# Fitting a Helical Minibinder to a Copper-Binding Protein

A surface of loops and short strands poses a mixed chemical problem: its nonpolar side chains favor burial, while its exposed backbone needs hydrogen-bond partners once water is displaced. The target here, a copper-binding protein from Sphingomonadaceae, presented such a surface to a three-helix binder of 70 residues.

Target sequence: MKATFSMRAAFMLLVTPIAASALAQGSRPAASAVKSGSGSGTITAVDAKGGTVTIKHGPIPTIGWPAMTMTFRASPPTLLKGLRSGQRVAFTAKAKGMTAEVTAISPH

Starting binder: SKREEIRSLIEDLKRLLFEAENDPDRRRALIRRIIRAYDRLERLVNSGFPEFEPYVRFFRRRIEEVLAMQ

Co-folded model of the target and the binder:
Amino acid sequence: MKATFSMRAAFMLLVTPIAASALAQGSRPAASAVKSGSGSGTITAVDAKGGTVTIKHGPIPTIGWPAMTMTFRASPPTLLKGLRSGQRVAFTAKAKGMTAEVTAISPH
Amino acid sequence: SKREEIRSLIEDLKRLLFEAENDPDRRRALIRRIIRAYDRLERLVNSGFPEFEPYVRFFRRRIEEVLAMQ
């Protein structure tokens, strides 16, 4: 039962003309729910005028994110006041596709 | 090395998926490139680099979300 399921097989299933997926498919995920999670990491860059912060963070299991370095938009941008590269921080992020926002961030 | 290629594919996928989400006119053209990079990543990781499996799952989910934006 180990998934030898390649992306090609999944892609072929998604391309099939049976687009009426309302039949007996598993429950639809709660796609309308905004997923958020708390993470920690080290700031590698801050663009306070552009309203972004780049963080080398550890895993965020609640939203299924592995450890990675990622650039987040701060919402609101004033969250970035006083933050500097090299600081360890704790933060809350909201994920929506590849759109990611930091809604809370503080030095640790 | 294969590990370096895996890291490069991860960076490529981050860039390509971001472009696909933010440029609807290019989305269809980008999807083929995204799927090729993902398939390569998955094969390399499955060949003996299980520490990168979380990235395969992350990108699979992101690709599913991009395809659902149709």
């Amino acid at each position: 039962m180990k998934a030898t399921f390649s992306m090609r097989a999944a892609f072929m299933l998604l391309v099939t003309p049976i687009a009426a997926s309302a039949l007996a498919q598993g429950s639809r995920p709660a796609a309308s729910a905004v997923k958020s999670g708390s993470g920690s990491g080290t700031i590698t860059a801050v663009d306070a005028k552009g309203g972004t912060v780049t963080i080398k963070h550890g895993p965020i299991p609640t939203i299924g994110w592995p450890a990675m370095t990622m650039t987040f938009r701060a919402s609101p941008p004033t969250l970035l006041k006083g933050l500097r590269s090299g600081q360890r921080v704790a933060f809350t992020a909201k994920a929506k596709g590849m759109t990611a926002e930091v809604t809370a961030i503080s030095p640790h | 090395s294969k590990r370096e290629e895996i890291r490069s594919l991860i960076e490529d996928l981050k860039r390509l998926l971001f472009e696909a989400e933010n440029d609807p006119d290019r989305r269809r053209a980008l999807i083929r490139r995204i799927i090729r990079a993902y398939d390569r990543l998955e094969r390399l990781v499955n060949s003996g680099f299980p520490e990168f499996e979380p990235y395969v799952r992350f990108f699979r989910r992101r690709i599913e979300e991009v395809l659902a934006m149709q």

All structures and outcomes below are a model's predictions, plausible but untested by experiment.

Initially, binder helix 1 met target Thr69, Gly97 and Met98, while helix 3 lay across Trp65 to Met68 and reached Met98. Helix 2 faced the target's N-terminal Met7, Arg8 and Phe11. Each variant was made from, and compared with, the parent, meaning the best design so far.

## The center of helix 3

For phenylalanine 58 to valine, the model predicted greatly impaired binding. Binder Phe58 had rested against target Trp65, Pro66 and Met68, whereas the valine variant could not be placed reliably. A short, branched side chain probably could not span this nonpolar patch.

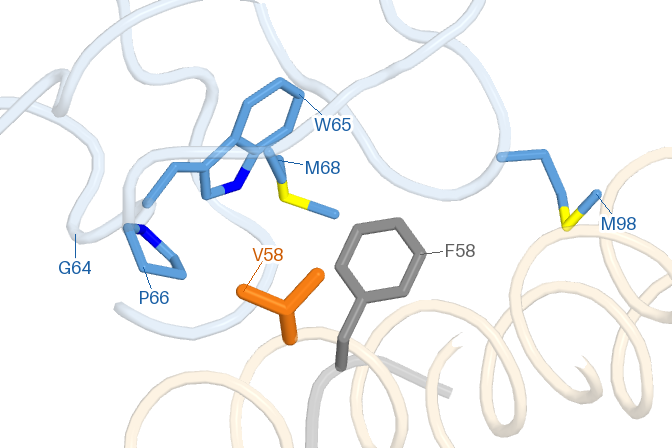
Phenylalanine 58 (gray) to valine (orange), with target Gly64, Trp65, Pro66, Met68 and Met98 in blue. Only one of the repeated predictions is pictured each time, with dashes for its possible hydrogen bonds; a bond that most other predictions lack is treated as absent in the text.

Combining glutamate 42 to glutamine with phenylalanine 58 to valine was expected to weaken binding greatly. Glu42, on binder helix 2, had only grazed target Phe5, Ser6 and Met7. Again no dependable complex emerged, and the valine alone could account for that.

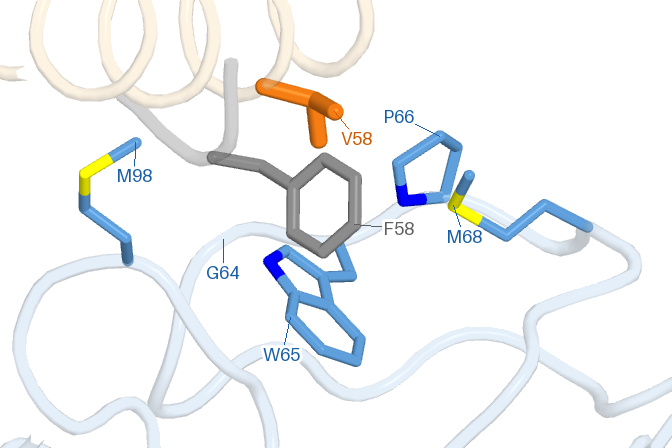
Phenylalanine 58 to valine in the double mutant, near target Trp65, Pro66 and Met68.

## Positions across the three helices

The binder with lysine 2 to aspartate roughly matched the parent in predicted binding. Neither side chain, at the start of helix 1, kept contact with the target, which likely explained why reversing the charge mattered little.

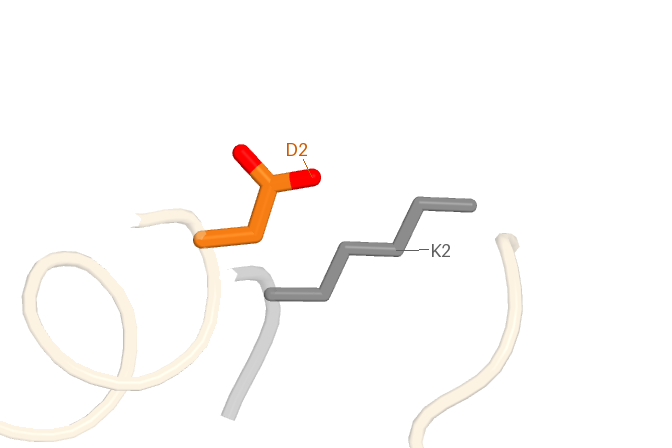
Lysine 2 to aspartate, with no target residue near enough to draw.

With asparagine 22 to glutamine and tyrosine 38 to phenylalanine, the modelled hold was neither firmer nor looser than the parent's. On helix 1, Gln22 brushed target Arg73, where asparagine had lacked a steady partner. On helix 2, Phe38 lost the tyrosine's contact with target Met7. Either both changes were minor or they offset each other.

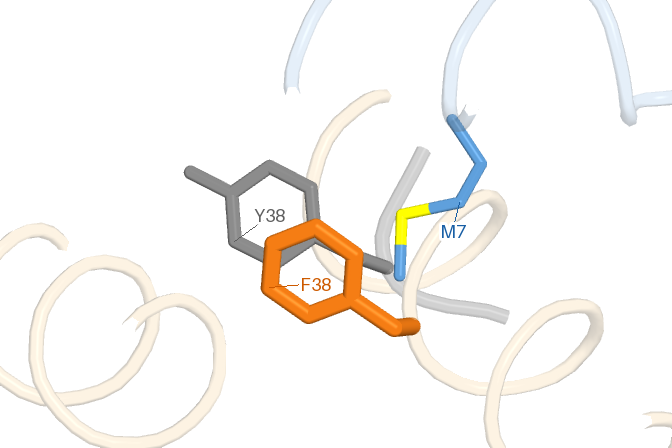
Tyrosine 38 to phenylalanine, beside target Met7.

With glutamate 21 to lysine and arginine 60 to valine, the predicted grip loosened. Binder Glu21 had lain against target Gly97 and Met98 and hydrogen-bonded to the Met98 backbone, while binder Arg60 had scarcely reached target Met7. The variant's placement was uncertain. A lysine side chain cannot accept a hydrogen bond as glutamate does, a plausible cause, although neither mutation was tested alone.

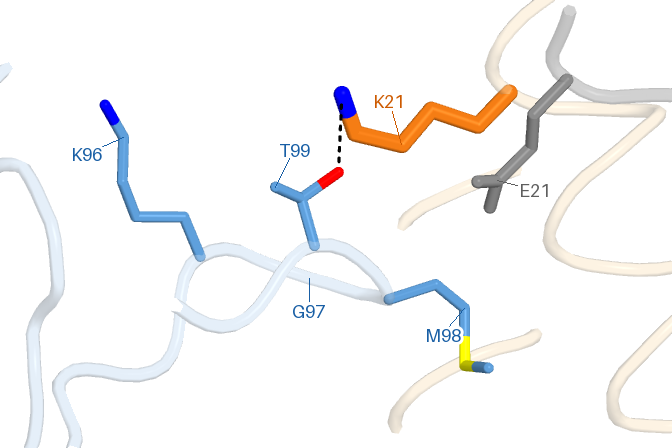
Glutamate 21 to lysine, near target Lys96, Gly97, Met98 and Thr99.

## Helix 3 and the tryptophan loop

Changing phenylalanine 58 to tyrosine brought a large computed impairment. The binder ring's packing against target Trp65, Pro66 and Met68 gave way to no trustworthy arrangement. Tyrosine adds only a hydroxyl, so the patch may have lacked either room or a hydrogen-bond partner for it.

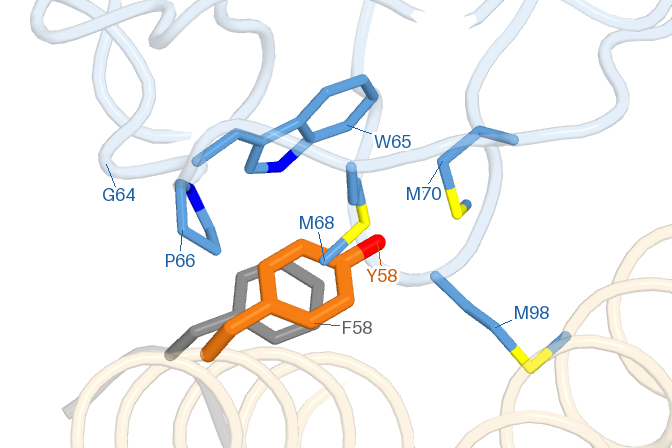
Phenylalanine 58 to tyrosine, among target Trp65, Pro66, Met68, Met70 and Met98.

For arginine 61 to glutamine, the model returned essentially unaltered binding. Binder Arg61 had no lasting contact, and glutamine only skimmed target Ile63. A hydrogen bond appeared between binder Glu21 and target Thr99, without evident benefit.

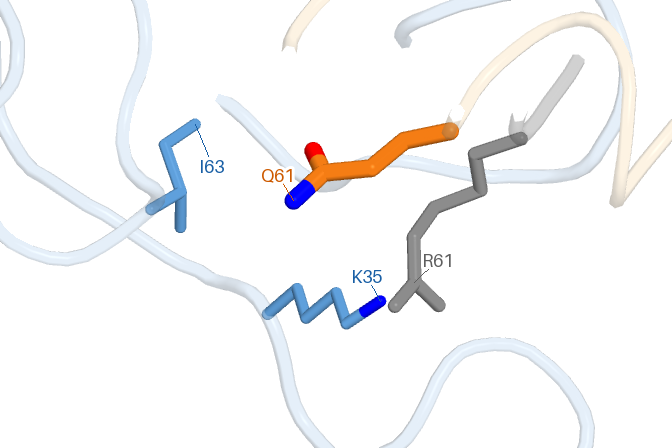
Arginine 61 to glutamine, near target Lys35 and Ile63.

## The face toward the target's N-terminus

Isoleucine 35 to phenylalanine was expected to leave binding about the same. Both side chains, projecting from helix 2, leaned on target Phe11, and the larger ring apparently added nothing useful.

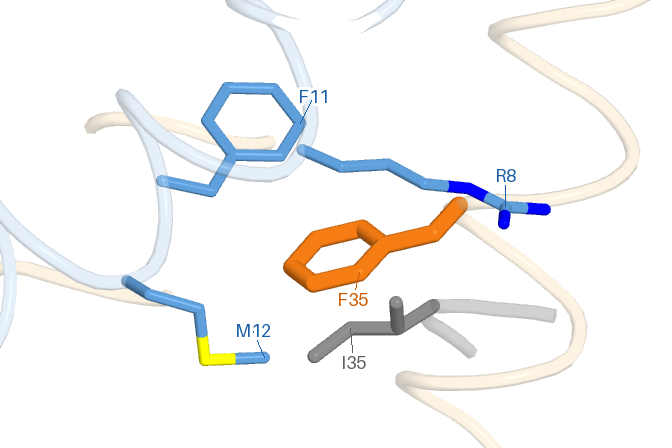
Isoleucine 35 to phenylalanine, near target Arg8, Phe11 and Met12.

The binder with isoleucine 35 to valine was predicted to perform much like the parent. Valine still reached target Phe11, suggesting that this position tolerated nonpolar side chains of quite different sizes.

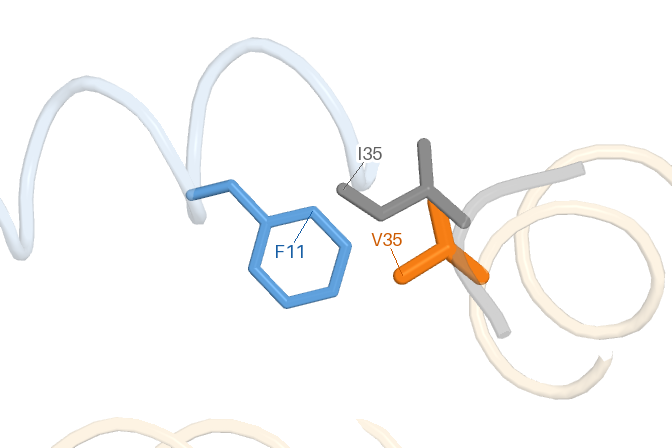
Isoleucine 35 to valine, beside target Phe11.

With isoleucine 63 to leucine, on binder helix 3, the computed hold was about as firm as before. Leucine gave up the isoleucine's packing against target Met7, implying that this contact contributed little. The starting design remained the parent.

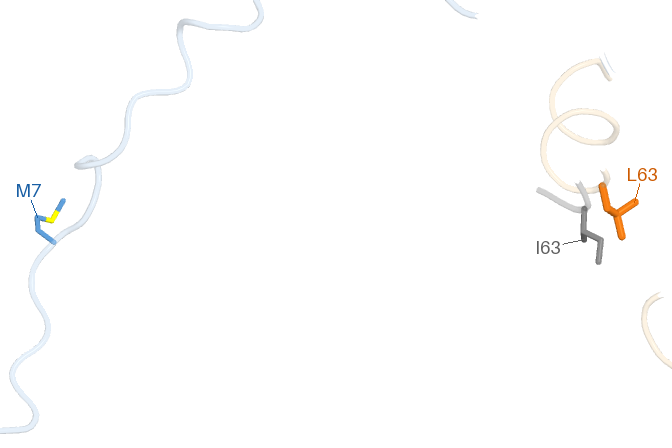
Binder isoleucine 63 to leucine, beside target Met7.

## Around target Met98

With glutamate 42 to glutamine and arginine 62 to leucine, the predicted grip tightened greatly. Binder Arg62 had touched target Met98; leucine covered both Gly97 and Met98, while Gln42 made no steady contact. The binder shifted, bringing its Lys14 against target Met98 and its Arg61 into a hydrogen bond with the target's Gly64 backbone, as its Tyr55 left target Met68.

Replacing a charge with a hydrocarbon beside methionine was the likelier explanation, but no variant isolated the leucine. Both mutations passed into the new parent.

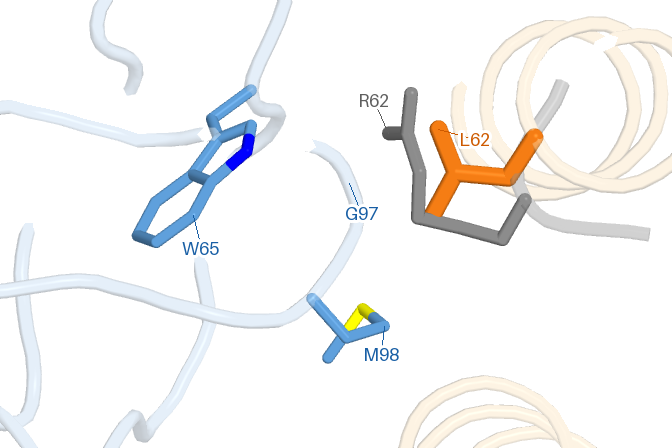
Arginine 62 to leucine, near target Trp65, Gly97 and Met98.

Lysine 14 to tryptophan, on helix 1, was followed by a large predicted impairment. The lysine had hydrogen-bonded to the backbone of target Thr69 and lain along Met98; with tryptophan, the model found no convincing complex. A rigid, bulky ring probably could not replace a slender chain with a polar tip.

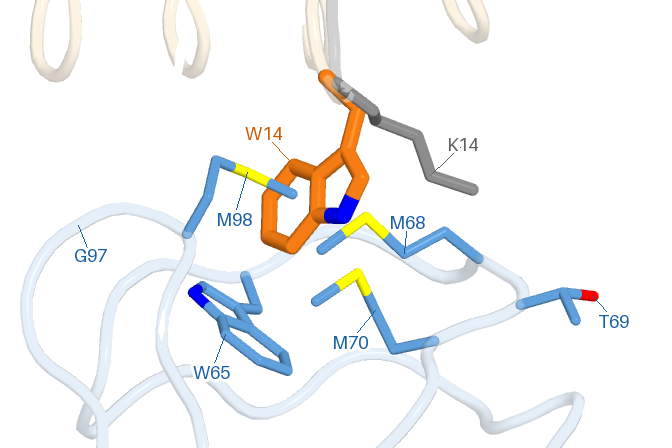
Lysine 14 to tryptophan, overlaid on the parent's pose, near target Met68, Thr69, Met70 and Met98.

For leucine 62 to tyrosine, the model indicated severely impaired binding. Tyrosine still contacted target Gly97 and Met98, so the contacts alone did not explain the loss. The binder did shift, perhaps to accommodate the ring.

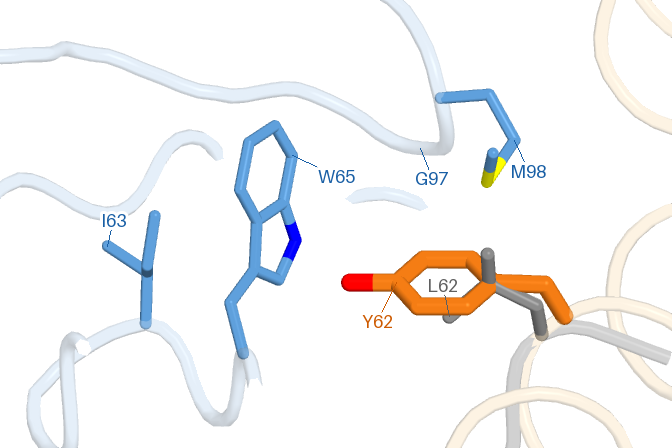
Leucine 62 to tyrosine, near target Ile63, Trp65, Gly97 and Met98.

## From target Pro66 to Thr99

Proline 54 to lysine was expected to strengthen binding. On helix 3, the proline had hardly met target Pro66, whereas lysine settled against it. Binder Glu21 gained a hydrogen bond to the backbone of target Thr99, and binder Asn22 also bonded to that threonine. Lysine's long chain may have improved packing, or removing proline may have relaxed the helix. This variant became the parent.

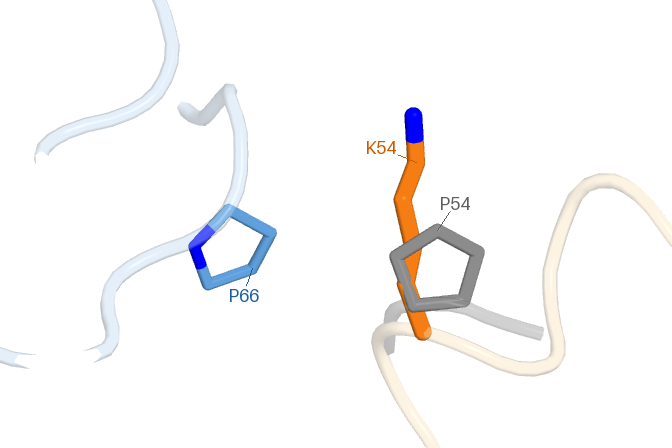
Proline 54 to lysine, beside target Pro66.

The binder with asparagine 22 to methionine and phenylalanine 58 to tyrosine fell far below the parent in predicted binding. Asn22 had bonded to target Thr99, and Phe58 had nestled among target Gly64, Trp65, Pro66, Met68 and Met98. No reliable placement remained. Tyrosine had already been damaging alone, so methionine's effect could not be judged.

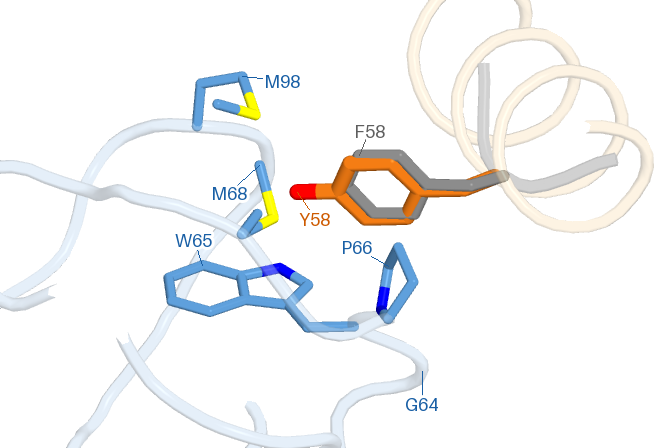
Phenylalanine 58 to tyrosine in the double mutant, near target Trp65, Pro66, Met68 and Met98.

With leucine 62 to methionine, the modelled hold was firmer than the parent's. Methionine kept the contacts with target Gly97 and Met98, and the gains lay elsewhere: binder Lys14 met target Met70, binder Leu17 met target Met98, and binder Glu65 hydrogen-bonded to the target's Gly97 backbone. The flexible, unbranched side chain possibly let both helices seat more closely. The mutation was kept.

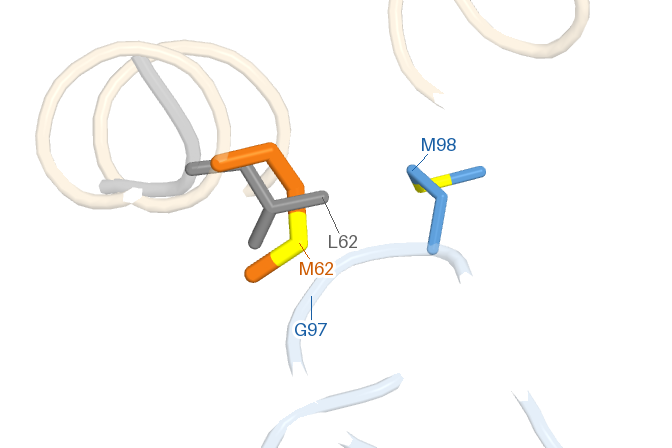
Leucine 62 to methionine, beside target Gly97 and Met98.

## The interface as a whole

The best design carried glutamate 42 to glutamine, proline 54 to lysine and arginine 62 to methionine. Its interface was modelled with confidence, and its predicted binding far surpassed that of the start.

Final binder: SKREEIRSLIEDLKRLLFEAENDPDRRRALIRRIIRAYDRLQRLVNSGFPEFEKYVRFFRRMIEEVLAMQ

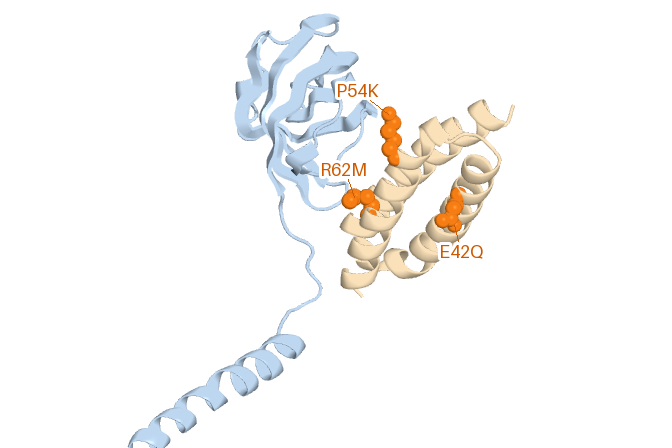
The final complex, with the target pale blue, the binder pale orange and side chains differing from the start as orange spheres.

The predictions favored a binder whose helices 1 and 3 covered the target from Gly64 to Met70 and from Gly97 to Thr99. At the center, they preferred phenylalanine at binder position 58 and a nonpolar, nonaromatic chain at 62, with methionine ahead of leucine. Binder Leu17 and Phe18 helped enclose target Met98, and lysine suited position 54, beside target Pro66, better than proline.

Around this core, binder Lys14, Glu21, Tyr55, Arg61 and Glu65 hydrogen-bonded to the target backbone, and Asn22 to target Thr99, although glutamine had been tolerated at 22 and 61 in the starting design. Conservative changes facing the target's N-terminus mattered little. The predictions argued against shrinking or hydroxylating Phe58, against tryptophan at 14 or tyrosine at 62 and, less certainly, against reversing the charge at 21.